# Changing a nanobody against ribosomal protein L11 methyltransferase

The target is ribosomal protein L11 methyltransferase from Gammaproteobacteria, possibly a single domain of it: MVANILAGPLRELAPIISTLPRQGGHLGLSGVLATQADSVAQAYQEQFTLDPVAEKEEWCRITGVKK

The starting nanobody, numbered sequentially along its chain: QVQLQESGGGLVMTGGSLRLSCAVSGRTDSVAIAAWFRQAPGKEREFVSGMNLDNGETYSADSVKDRFTISRDKTKNTVYLQMNSLKPEDTAVYYCAAVDPLGATEFGTLVISLYWGQGTQVTVSS

This is the structural model for those sequences.
């Protein structure tokens, strides 16, 4: 079963992805299923001040600012 | 668009070595992270090793960090995974992945796209 290929990799790559923005830089993660948004966001909350998750239909966008 | 093509998989004995290659083509200058994932039958795809292509820093899963090394050749736009001391548990399809931060947005927001290759089979026999 393939639930959401993007959410798993985004969680596992978070340590590396978090190194890309500079302090004060912005992050945008798109294409995340709304049902998996919290788990993906948790992977980035240590390095980013995250905005409330924005949903559209079954998908969401996770945004924030690098600390 | 970014295209990825893995090669170098095959059958190898326990304790052996293989080097996987991932040729990156298309908008290669936009790729910020290259990584290897693997998927064994009946299991979820799991992270193996990754590299920040900007500064060269590497990251590896604990299960492989002393046996596998990710590297790259900038002139060939190719990323490698050197796998040493292979075990039957390493048997899987290995996938190359690329993270492409799409172009600049308001205030330099980084919008992530993730691309995958087709995979290459690694089989480690005892």
């Amino acid at each position: 079963m393939v639930a959401n290929i993007l959410a798993g990799p985004l969680r596992e790559l978070a340590p590396i992805i978090s190194t890309l923005p500079r302090q004060g830089g912005h992050l945008g993660l798109s294409g995340v299923l709304a049902t998996q948004a919290d788990s993906v966001a948790q992977a980035y909350q240590e390095q980013f001040t995250l905005d409330p998750v924005a949903e559209k239909e079954e998908w969401c966008r996770i945004t924030g600012v690098k600390k | 668009q970014v295209q990825l093509q893995e090669s170098g998989g095959g059958l190898v004995m326990t304790g052996g070595s293989l080097r996987l290659s991932c040729a990156v083509s298309g908008r290669t200058d936009s790729v910020a992270i290259a990584a290897w994932f693997r998927q064994a039958p009946g299991k979820e795809r799991e992270f193996v090793s990754g590299m920040n292509l900007d500064n060269g820093e590497t990251y590896s899963a604990d299960s492989v960090k002393d046996r596998f090394t990710i590297s790259r050749d900038k002139t060939k736009n190719t990323v490698y995974l050197q796998m040493n001391s292979l075990k039957p548990e390493d048997t899987a399809v290995y996938y190359c992945a690329a993270v492409d931060p799409l172009g600049a947005t308001e205030f330099g927001t980084l919008v992530i796209s993730l691309y995958w290759g087709q995979g290459t089979q690694v089989t480690v026999s005892s």

Nothing here is measured in a lab: every structure and every effect is a computed prediction.

## Step 1: Valine in place of Ile33, phenylalanine in place of Gly50

What valine at 33 and phenylalanine at 50 do to predicted binding, relative to the starting nanobody, is essentially nothing. Ile33, in the binder's CDR1 loop, rests on Ile16, Ile17 and Leu20 of a target helix, and valine keeps only Ile16. In CDR2, Gly50 hardly reaches the target, whereas phenylalanine covers its Leu13 and Ile16.

The binder's Asn52 also gains contact with target Ile16, but its Phe47 and Tyr59 lose theirs, and Phe47 gives up a backbone hydrogen bond to target Glu12. Gains and losses may simply cancel. The starting design remains the current lead.

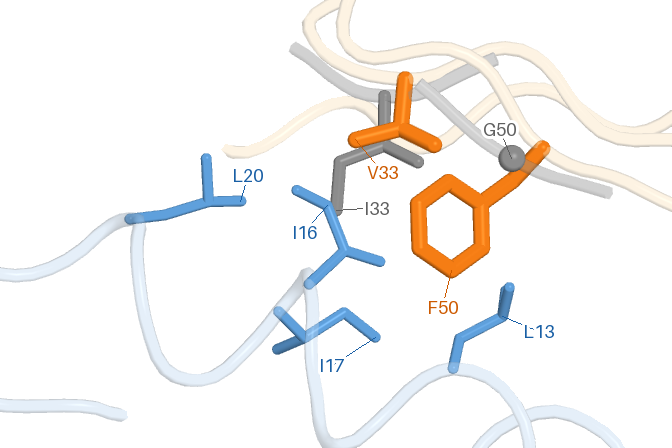
Valine in place of Ile33 and phenylalanine in place of Gly50, with old side chains gray, new ones orange, and target Leu13, Ile16, Ile17 and Leu20 blue. Each close-up shows one of several predicted models, with close polar atoms joined by dashes; the text counts only contacts that most of the models share.

## Step 2: Phenylalanine in place of Ile33, serine in place of Thr109

With phenylalanine at 33 and serine at 109, predicted affinity seems lower than the current lead's. Ile33 sits against the target helix, and Thr109, in CDR3, against target His26. The variant cannot be placed reliably, so its contacts are unknown. An aromatic ring may crowd the helix, but either change could be responsible, and both are dropped.

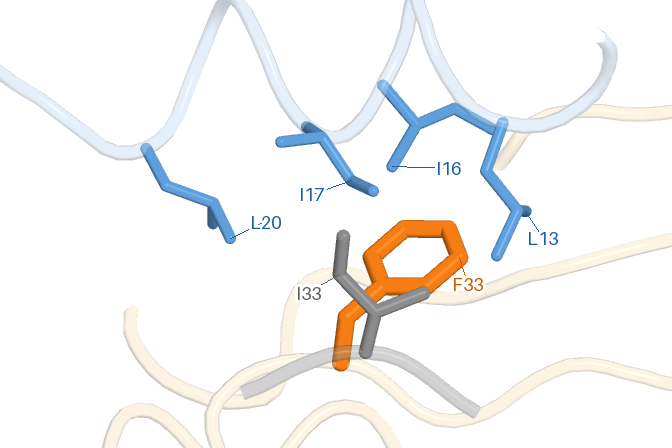
Phenylalanine in place of Ile33, beside target Leu13, Ile16, Ile17 and Leu20.

## Step 3: Valine in place of Ile33

In the prediction, valine in place of Ile33 appears neutral on its own. Shorter by a carbon, it lets go of target Ile17 but still meets Ile16 and Leu20. A branched hydrophobic side chain seems to serve this greasy patch at either length. The lead keeps isoleucine.

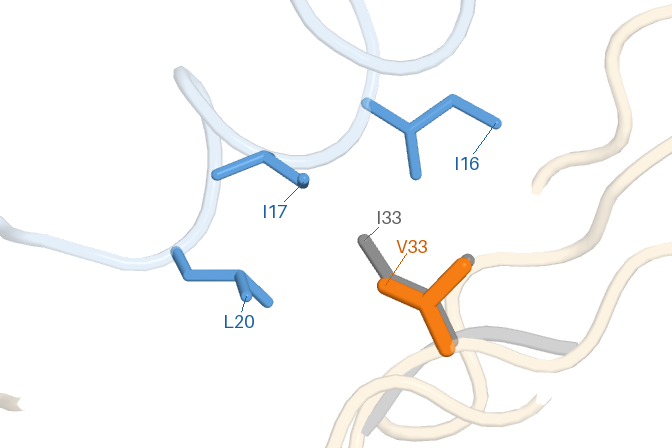
Valine in place of Ile33, with target Ile16, Ile17 and Leu20.

## Step 4: Tyrosine in place of Phe107

Tyrosine in place of Phe107 does next to nothing to modelled binding. The CDR3 phenylalanine only grazes target His26, and the tyrosine makes no lasting contact, so its added hydroxyl apparently finds no partner in this pose. The lead is unchanged.

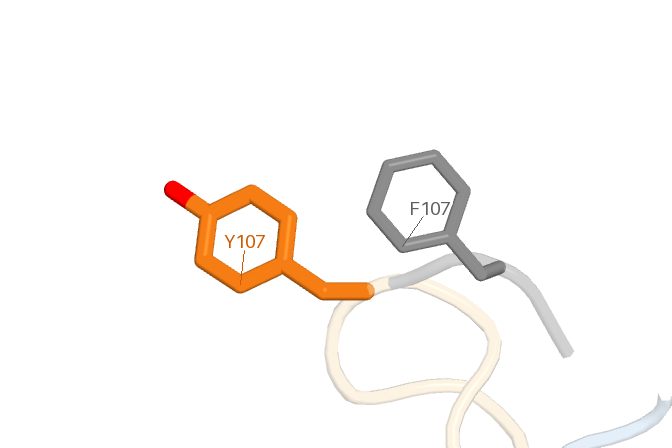
Tyrosine in place of Phe107, with the old binder laid onto the new pose and no target residue near enough to draw.

## Step 5: Aspartate in place of Ile33, histidine in place of Tyr59

With aspartate at 33 and histidine at 59, computed affinity looks lower than the lead's. Both original residues lie on the target helix, with CDR2's Tyr59 against target Ile16. No dependable pose emerges for the variant. Burying a charge among hydrophobic side chains is usually costly, which makes aspartate a suspect, though histidine's effect cannot be separated out. Neither is kept.

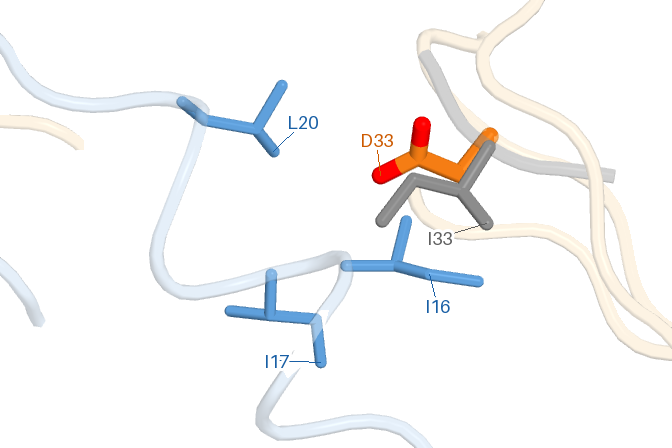
Aspartate in place of Ile33, near target Ile16, Ile17 and Leu20.

## Step 6: Tyrosine in place of Phe107, histidine in place of Ile112

Together, tyrosine at 107 and histidine at 112 appear to boost predicted binding. Ile112, in CDR3, lies against the target's Ile17, Leu27 and Leu29 and pairs its backbone with Gly28. Histidine gives all this up, merely brushing target Leu6 and Ser30, and the binder shifts.

Tyr107 and Thr109 now make backbone hydrogen bonds with His26 on a target strand. Thr109 also meets target Leu20, and Tyr59 reaches target Pro15, while Leu110 loses its backbone bond to target Gly28. Since tyrosine alone is neutral, histidine seems to bring about the rearrangement, by itself or with tyrosine's help. Both changes enter the current lead.

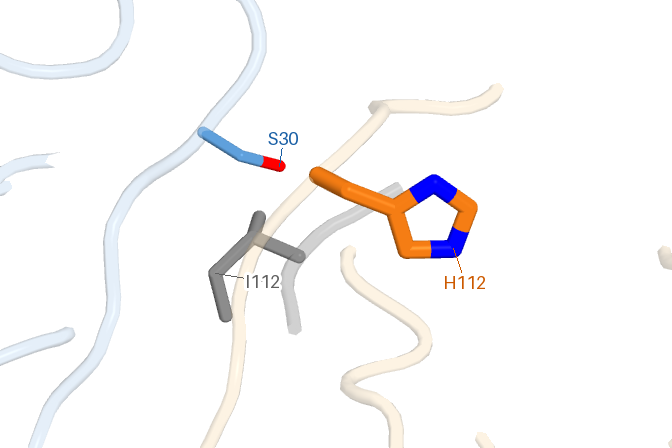
Histidine in place of Ile112, near target Ser30, with the old binder laid onto the new pose.

## Step 7: Threonine in place of Asn52

What threonine in place of Asn52 does to predicted binding is reduce it sharply. The CDR2 asparagine hydrogen-bonds to Thr19 on the target helix, while threonine only skims Ile16, Thr19 and Leu20 there. Farther off, Thr109 loses target Leu27 and Leu110 loses target Arg61. Threonine is polar too, but its hydroxyl probably lacks the amide's reach. Asparagine stays.

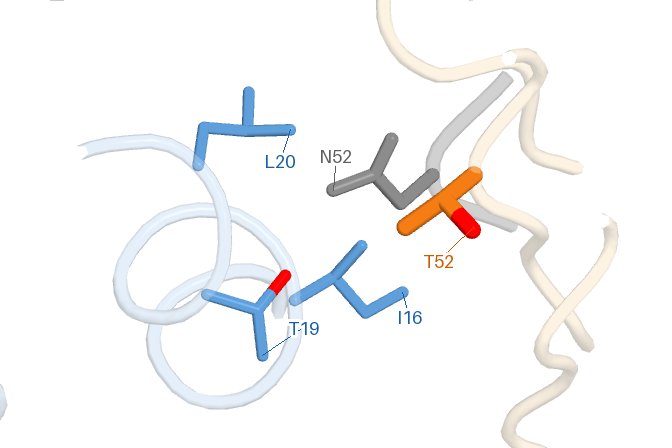
Threonine in place of Asn52, with target Ile16, Thr19 and Leu20.

## Step 8: Alanine in place of Asn52, glutamate in place of Leu114

With alanine at 52 and glutamate at 114, expected affinity seems far below the lead's, and the complex has no trustworthy pose. Alanine's side chain cannot hydrogen-bond to target Thr19, and glutamate puts a charge where CDR3's Leu114 touches target Leu6. Either could do the damage, and both are discarded.

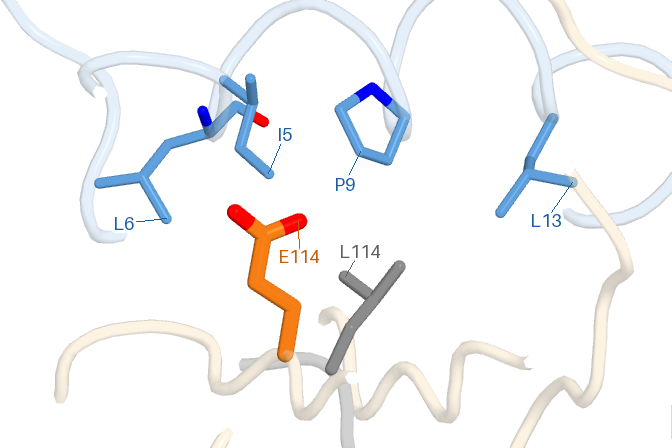
Glutamate in place of Leu114, with target Ile5, Leu6, Pro9 and Leu13.

## Step 9: Tyrosine in place of Gly103

As modelled, tyrosine in place of Gly103 appears neutral. Neither residue holds a steady contact with the target, which suggests that this part of CDR3 has room for a ring but nothing to offer it. The lead keeps glycine.

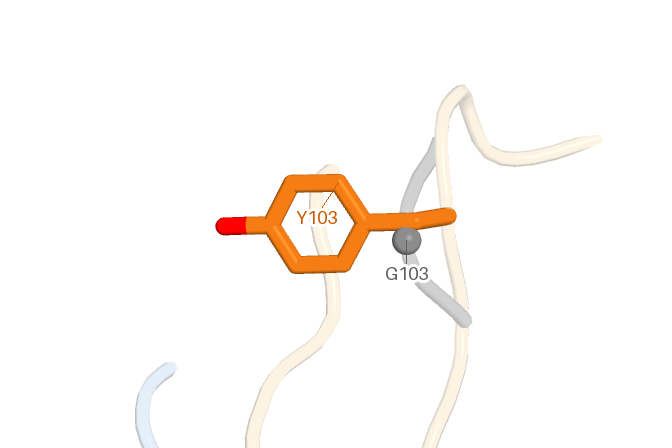
Tyrosine in place of Gly103, with no target residue close enough to draw.

## Step 10: Tyrosine in place of Thr105, valine in place of Glu106

The effect of tyrosine at 105 and valine at 106 is a steep fall in predicted binding. In the lead's CDR3, Thr105 has no regular partner on the target, while Glu106 lies against target Arg22. Valine would remove a favorable pairing of charges, but with two changes and no reliable pose, that explanation is tentative. The lead stands.

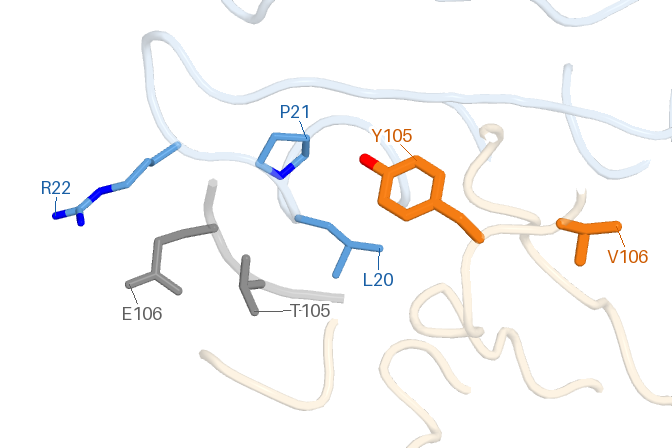
Tyrosine in place of Thr105 and valine in place of Glu106, laid onto the earlier design's pose near target Leu20, Pro21 and Arg22.

## Step 11: Valine in place of Pro101

With valine in place of Pro101, predicted affinity seems higher than the lead's. Both residues only graze target Leu20. The difference shows up farther along CDR3, where Tyr107 now lies against target Arg61 and hydrogen-bonds to it. Removing proline's constraint on the backbone may let the loop settle more favorably. Val101 joins the current lead.

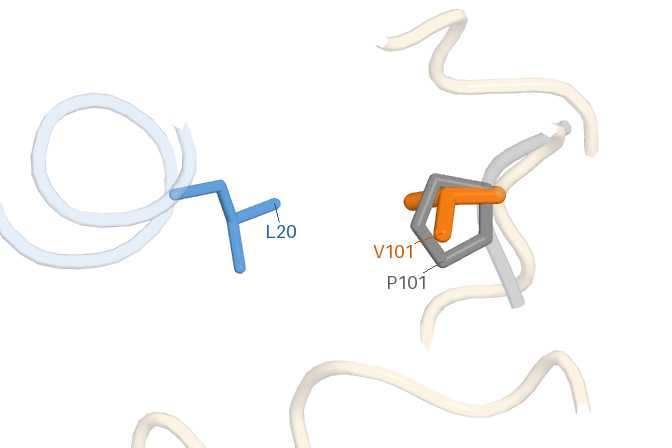
Valine in place of Pro101, beside target Leu20.

## Step 12: Proline in place of Leu114

Proline in place of Leu114 appears to compromise computed binding severely. It touches target Pro9 just as leucine does, and the binder's Val111 even gains target Ile17. However, Glu57 leaves target Thr19, and Tyr107 loses its hydrogen bond to target Arg61. Proline's restricted backbone may distort CDR3, with effects beyond its own site. Leucine stays.

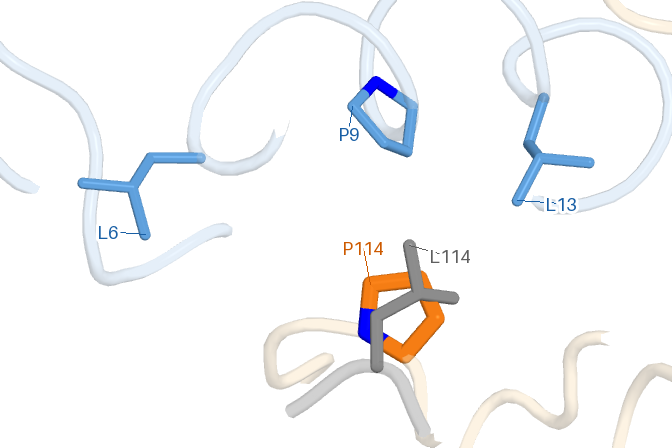
Proline in place of Leu114, with target Leu6, Pro9 and Leu13.

## Step 13: Valine in place of Ile33

What valine in place of Ile33 does to the current lead's predicted binding is essentially nothing. As in step 3, it keeps target Ile16 and Leu20 and loses Ile17, so that contact seems dispensable in the shifted pose too. The change is not carried forward.

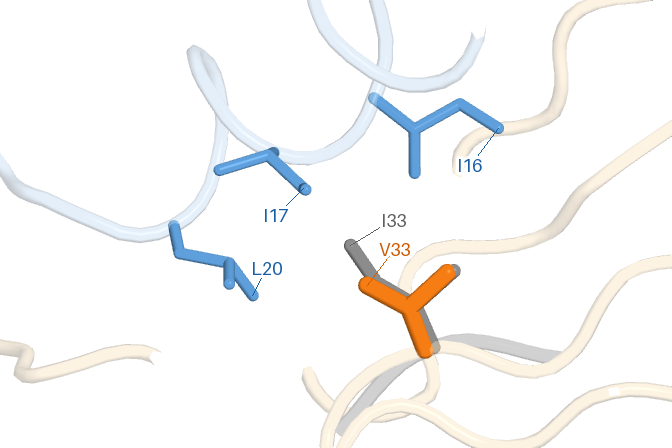
Valine in place of Ile33, alongside target Ile16, Ile17 and Leu20.

## Step 14: Isoleucine in place of Leu114

With isoleucine in place of Leu114, modelled affinity looks about the same. The side chain trades target Pro9 for Leu6, and Tyr107 slips off target Thr63. Set beside the proline result, this suggests that position 114 accepts a different hydrophobic shape if the backbone stays unconstrained. The lead retains leucine.

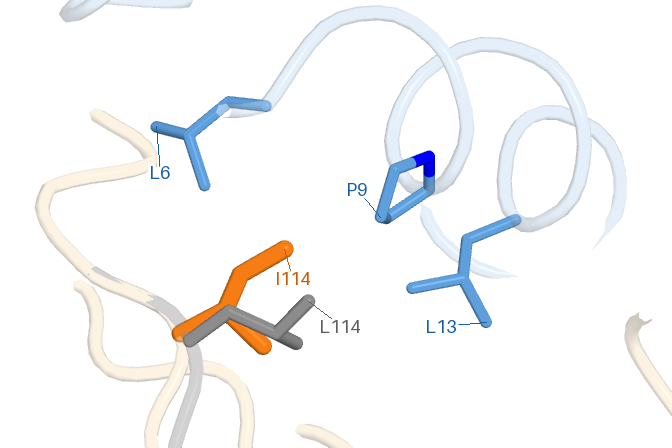
Isoleucine in place of Leu114, with target Leu6, Pro9 and Leu13.

## Step 15: Tyrosine in place of Val111

In the prediction, tyrosine in place of Val111 appears to weaken binding greatly. This CDR3 valine pairs its backbone with Gly28 and Ser30 of the target strand and rests on Leu29 between them. Tyrosine holds none of these contacts, and the binder moves, parting Glu57 from target Thr19 and Tyr107 from target Arg61. The ring is probably too bulky to fit against the strand, and it is not kept.

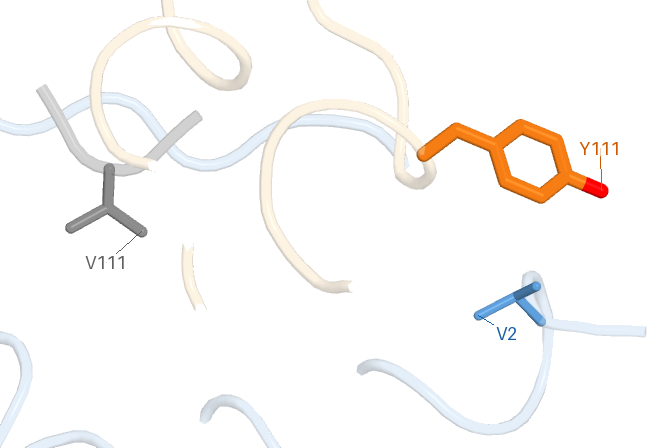
Tyrosine in place of Val111, near target Val2, with the old binder laid onto the new pose.

## Step 16: Glycine in place of Ala32

Glycine in place of Ala32 makes no real difference to predicted binding. Without its methyl group, this CDR1 position hardly reaches target Leu20, while Asn52 gains target Ile16 and Val111 gains target Ile17. Tyr107 loses target Arg61 and Thr63, hydrogen bond included, so losing that bond may not by itself explain steps 12 and 15. Alanine stays.

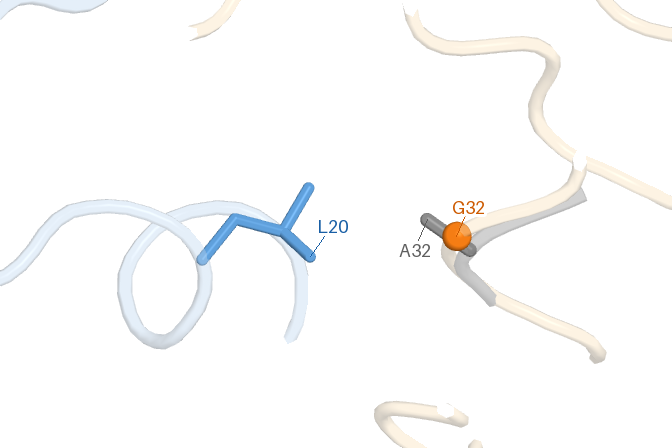
Glycine in place of Ala32, next to target Leu20.

## Step 17: Glycine in place of Glu57

With glycine in place of Glu57, expected affinity seems level with the lead's. The CDR2 glutamate leans on target Thr19, and glycine makes no lasting contact. That touch apparently adds little, in contrast to Asn52's hydrogen bond to the same target residue. The lead is unchanged.

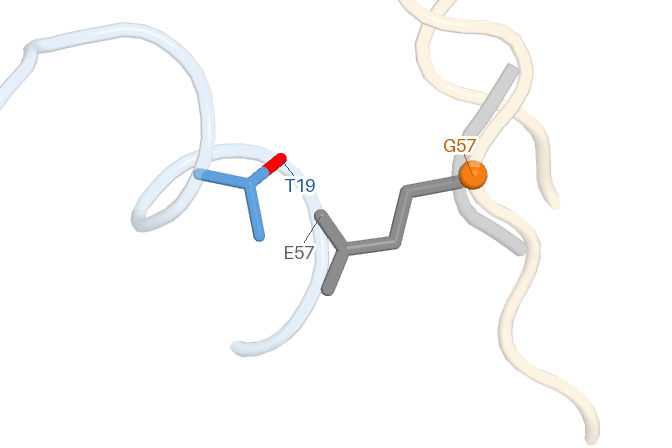
Glycine in place of Glu57, near target Thr19.

## Step 18: Leucine in place of His112

Leucine in place of His112 appears to hurt predicted binding badly. Histidine has no steady contact with the target, whereas leucine reaches its Leu27, and the binder's Leu110 gains target Leu20 and Pro21. Meanwhile Glu57 loses target Thr19, Tyr59 loses target Pro15, and Tyr107 loses its hydrogen bond to target Arg61.

Like the original isoleucine, leucine may draw CDR3 toward the hydrophobic patch in a way that suits the rest of the interface less well. Histidine stays.

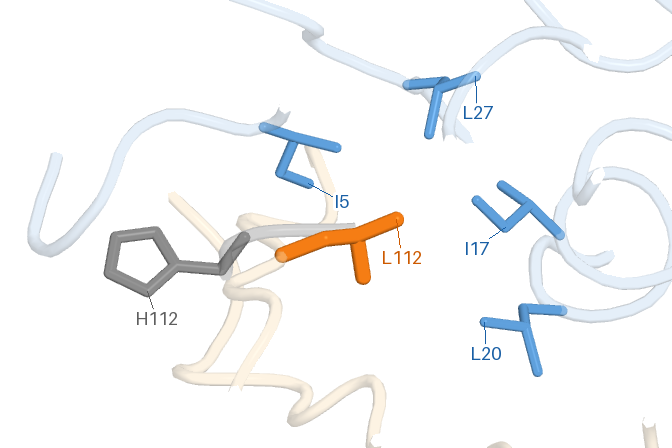
Leucine in place of His112, with target Ile5, Ile17, Leu20 and Leu27, and the old binder laid onto the new pose.

## Step 19: Proline in place of Val111

What proline in place of Val111 does to predicted binding is improve it. Proline, which has no backbone NH, gives up valine's hydrogen bonds to target Gly28 and Ser30, but it keeps target Leu29 and adds Ile17 and Leu27. Tyr107 gains a backbone bond with target Gly28, and Leu114 reaches target Ile5. The binder's Ala32, Phe37 and Leu110 lose touch with target Leu20, Pro9 and Gly28, respectively.

Unlike tyrosine, this compact ring seems to fit the patch that Ile112 occupies in the starting design, and it may also steady the loop. Pro111 is kept.

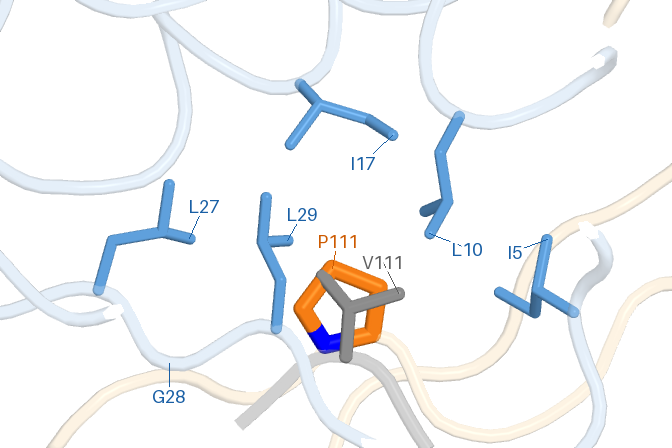
Proline in place of Val111, among target Ile5, Leu10, Ile17, Leu27, Gly28 and Leu29.

## The final design: Val101, Tyr107, Pro111 and His112

The best design overall is: QVQLQESGGGLVMTGGSLRLSCAVSGRTDSVAIAAWFRQAPGKEREFVSGMNLDNGETYSADSVKDRFTISRDKTKNTVYLQMNSLKPEDTAVYYCAAVDVLGATEYGTLPHSLYWGQGTQVTVSS

It carries valine in place of Pro101, tyrosine in place of Phe107, proline in place of Val111 and histidine in place of Ile112, all in CDR3. Its predicted binding is far better than the starting nanobody's, and its interface is modelled with confidence.

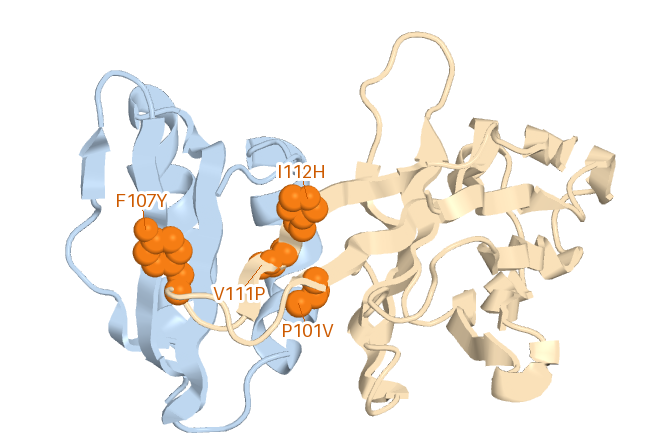
The whole final complex, with the target pale blue, the binder pale orange and the side chains that differ from the start as orange spheres.

## What this target wants from a binder

Along the target's helical face, the predictions favor hydrophobic cover with a well-placed polar anchor. Binder position 33 suits isoleucine or valine against target Ile16 and Leu20. The framework's Phe37 and Phe47 cover target Leu13, and Tyr59 covers target Pro15 and Ile16. Asn52 supplies the anchor by hydrogen-bonding to target Thr19, and threonine is a poor substitute.

Along the target's strands, they favor a CDR3 that pairs backbone with backbone, as Thr109 does with target His26 and Gly28. Tyr107 joins that pairing and lays its side chain against target Arg61 and Thr63. Position 111 does best with a compact hydrophobic residue, proline above valine, and position 114 takes leucine or isoleucine. Val101 and His112 hardly touch the target, yet seem to matter by shaping the loop.

The predictions argue against a large ring at 111, leucine at 112 and proline at 114. Less certainly, because these changes come paired with others, they also discourage bulk or charge at 33, charge at 114 and the removal of Glu106. They favor the fit of the whole loop over an extra contact that pulls it out of place.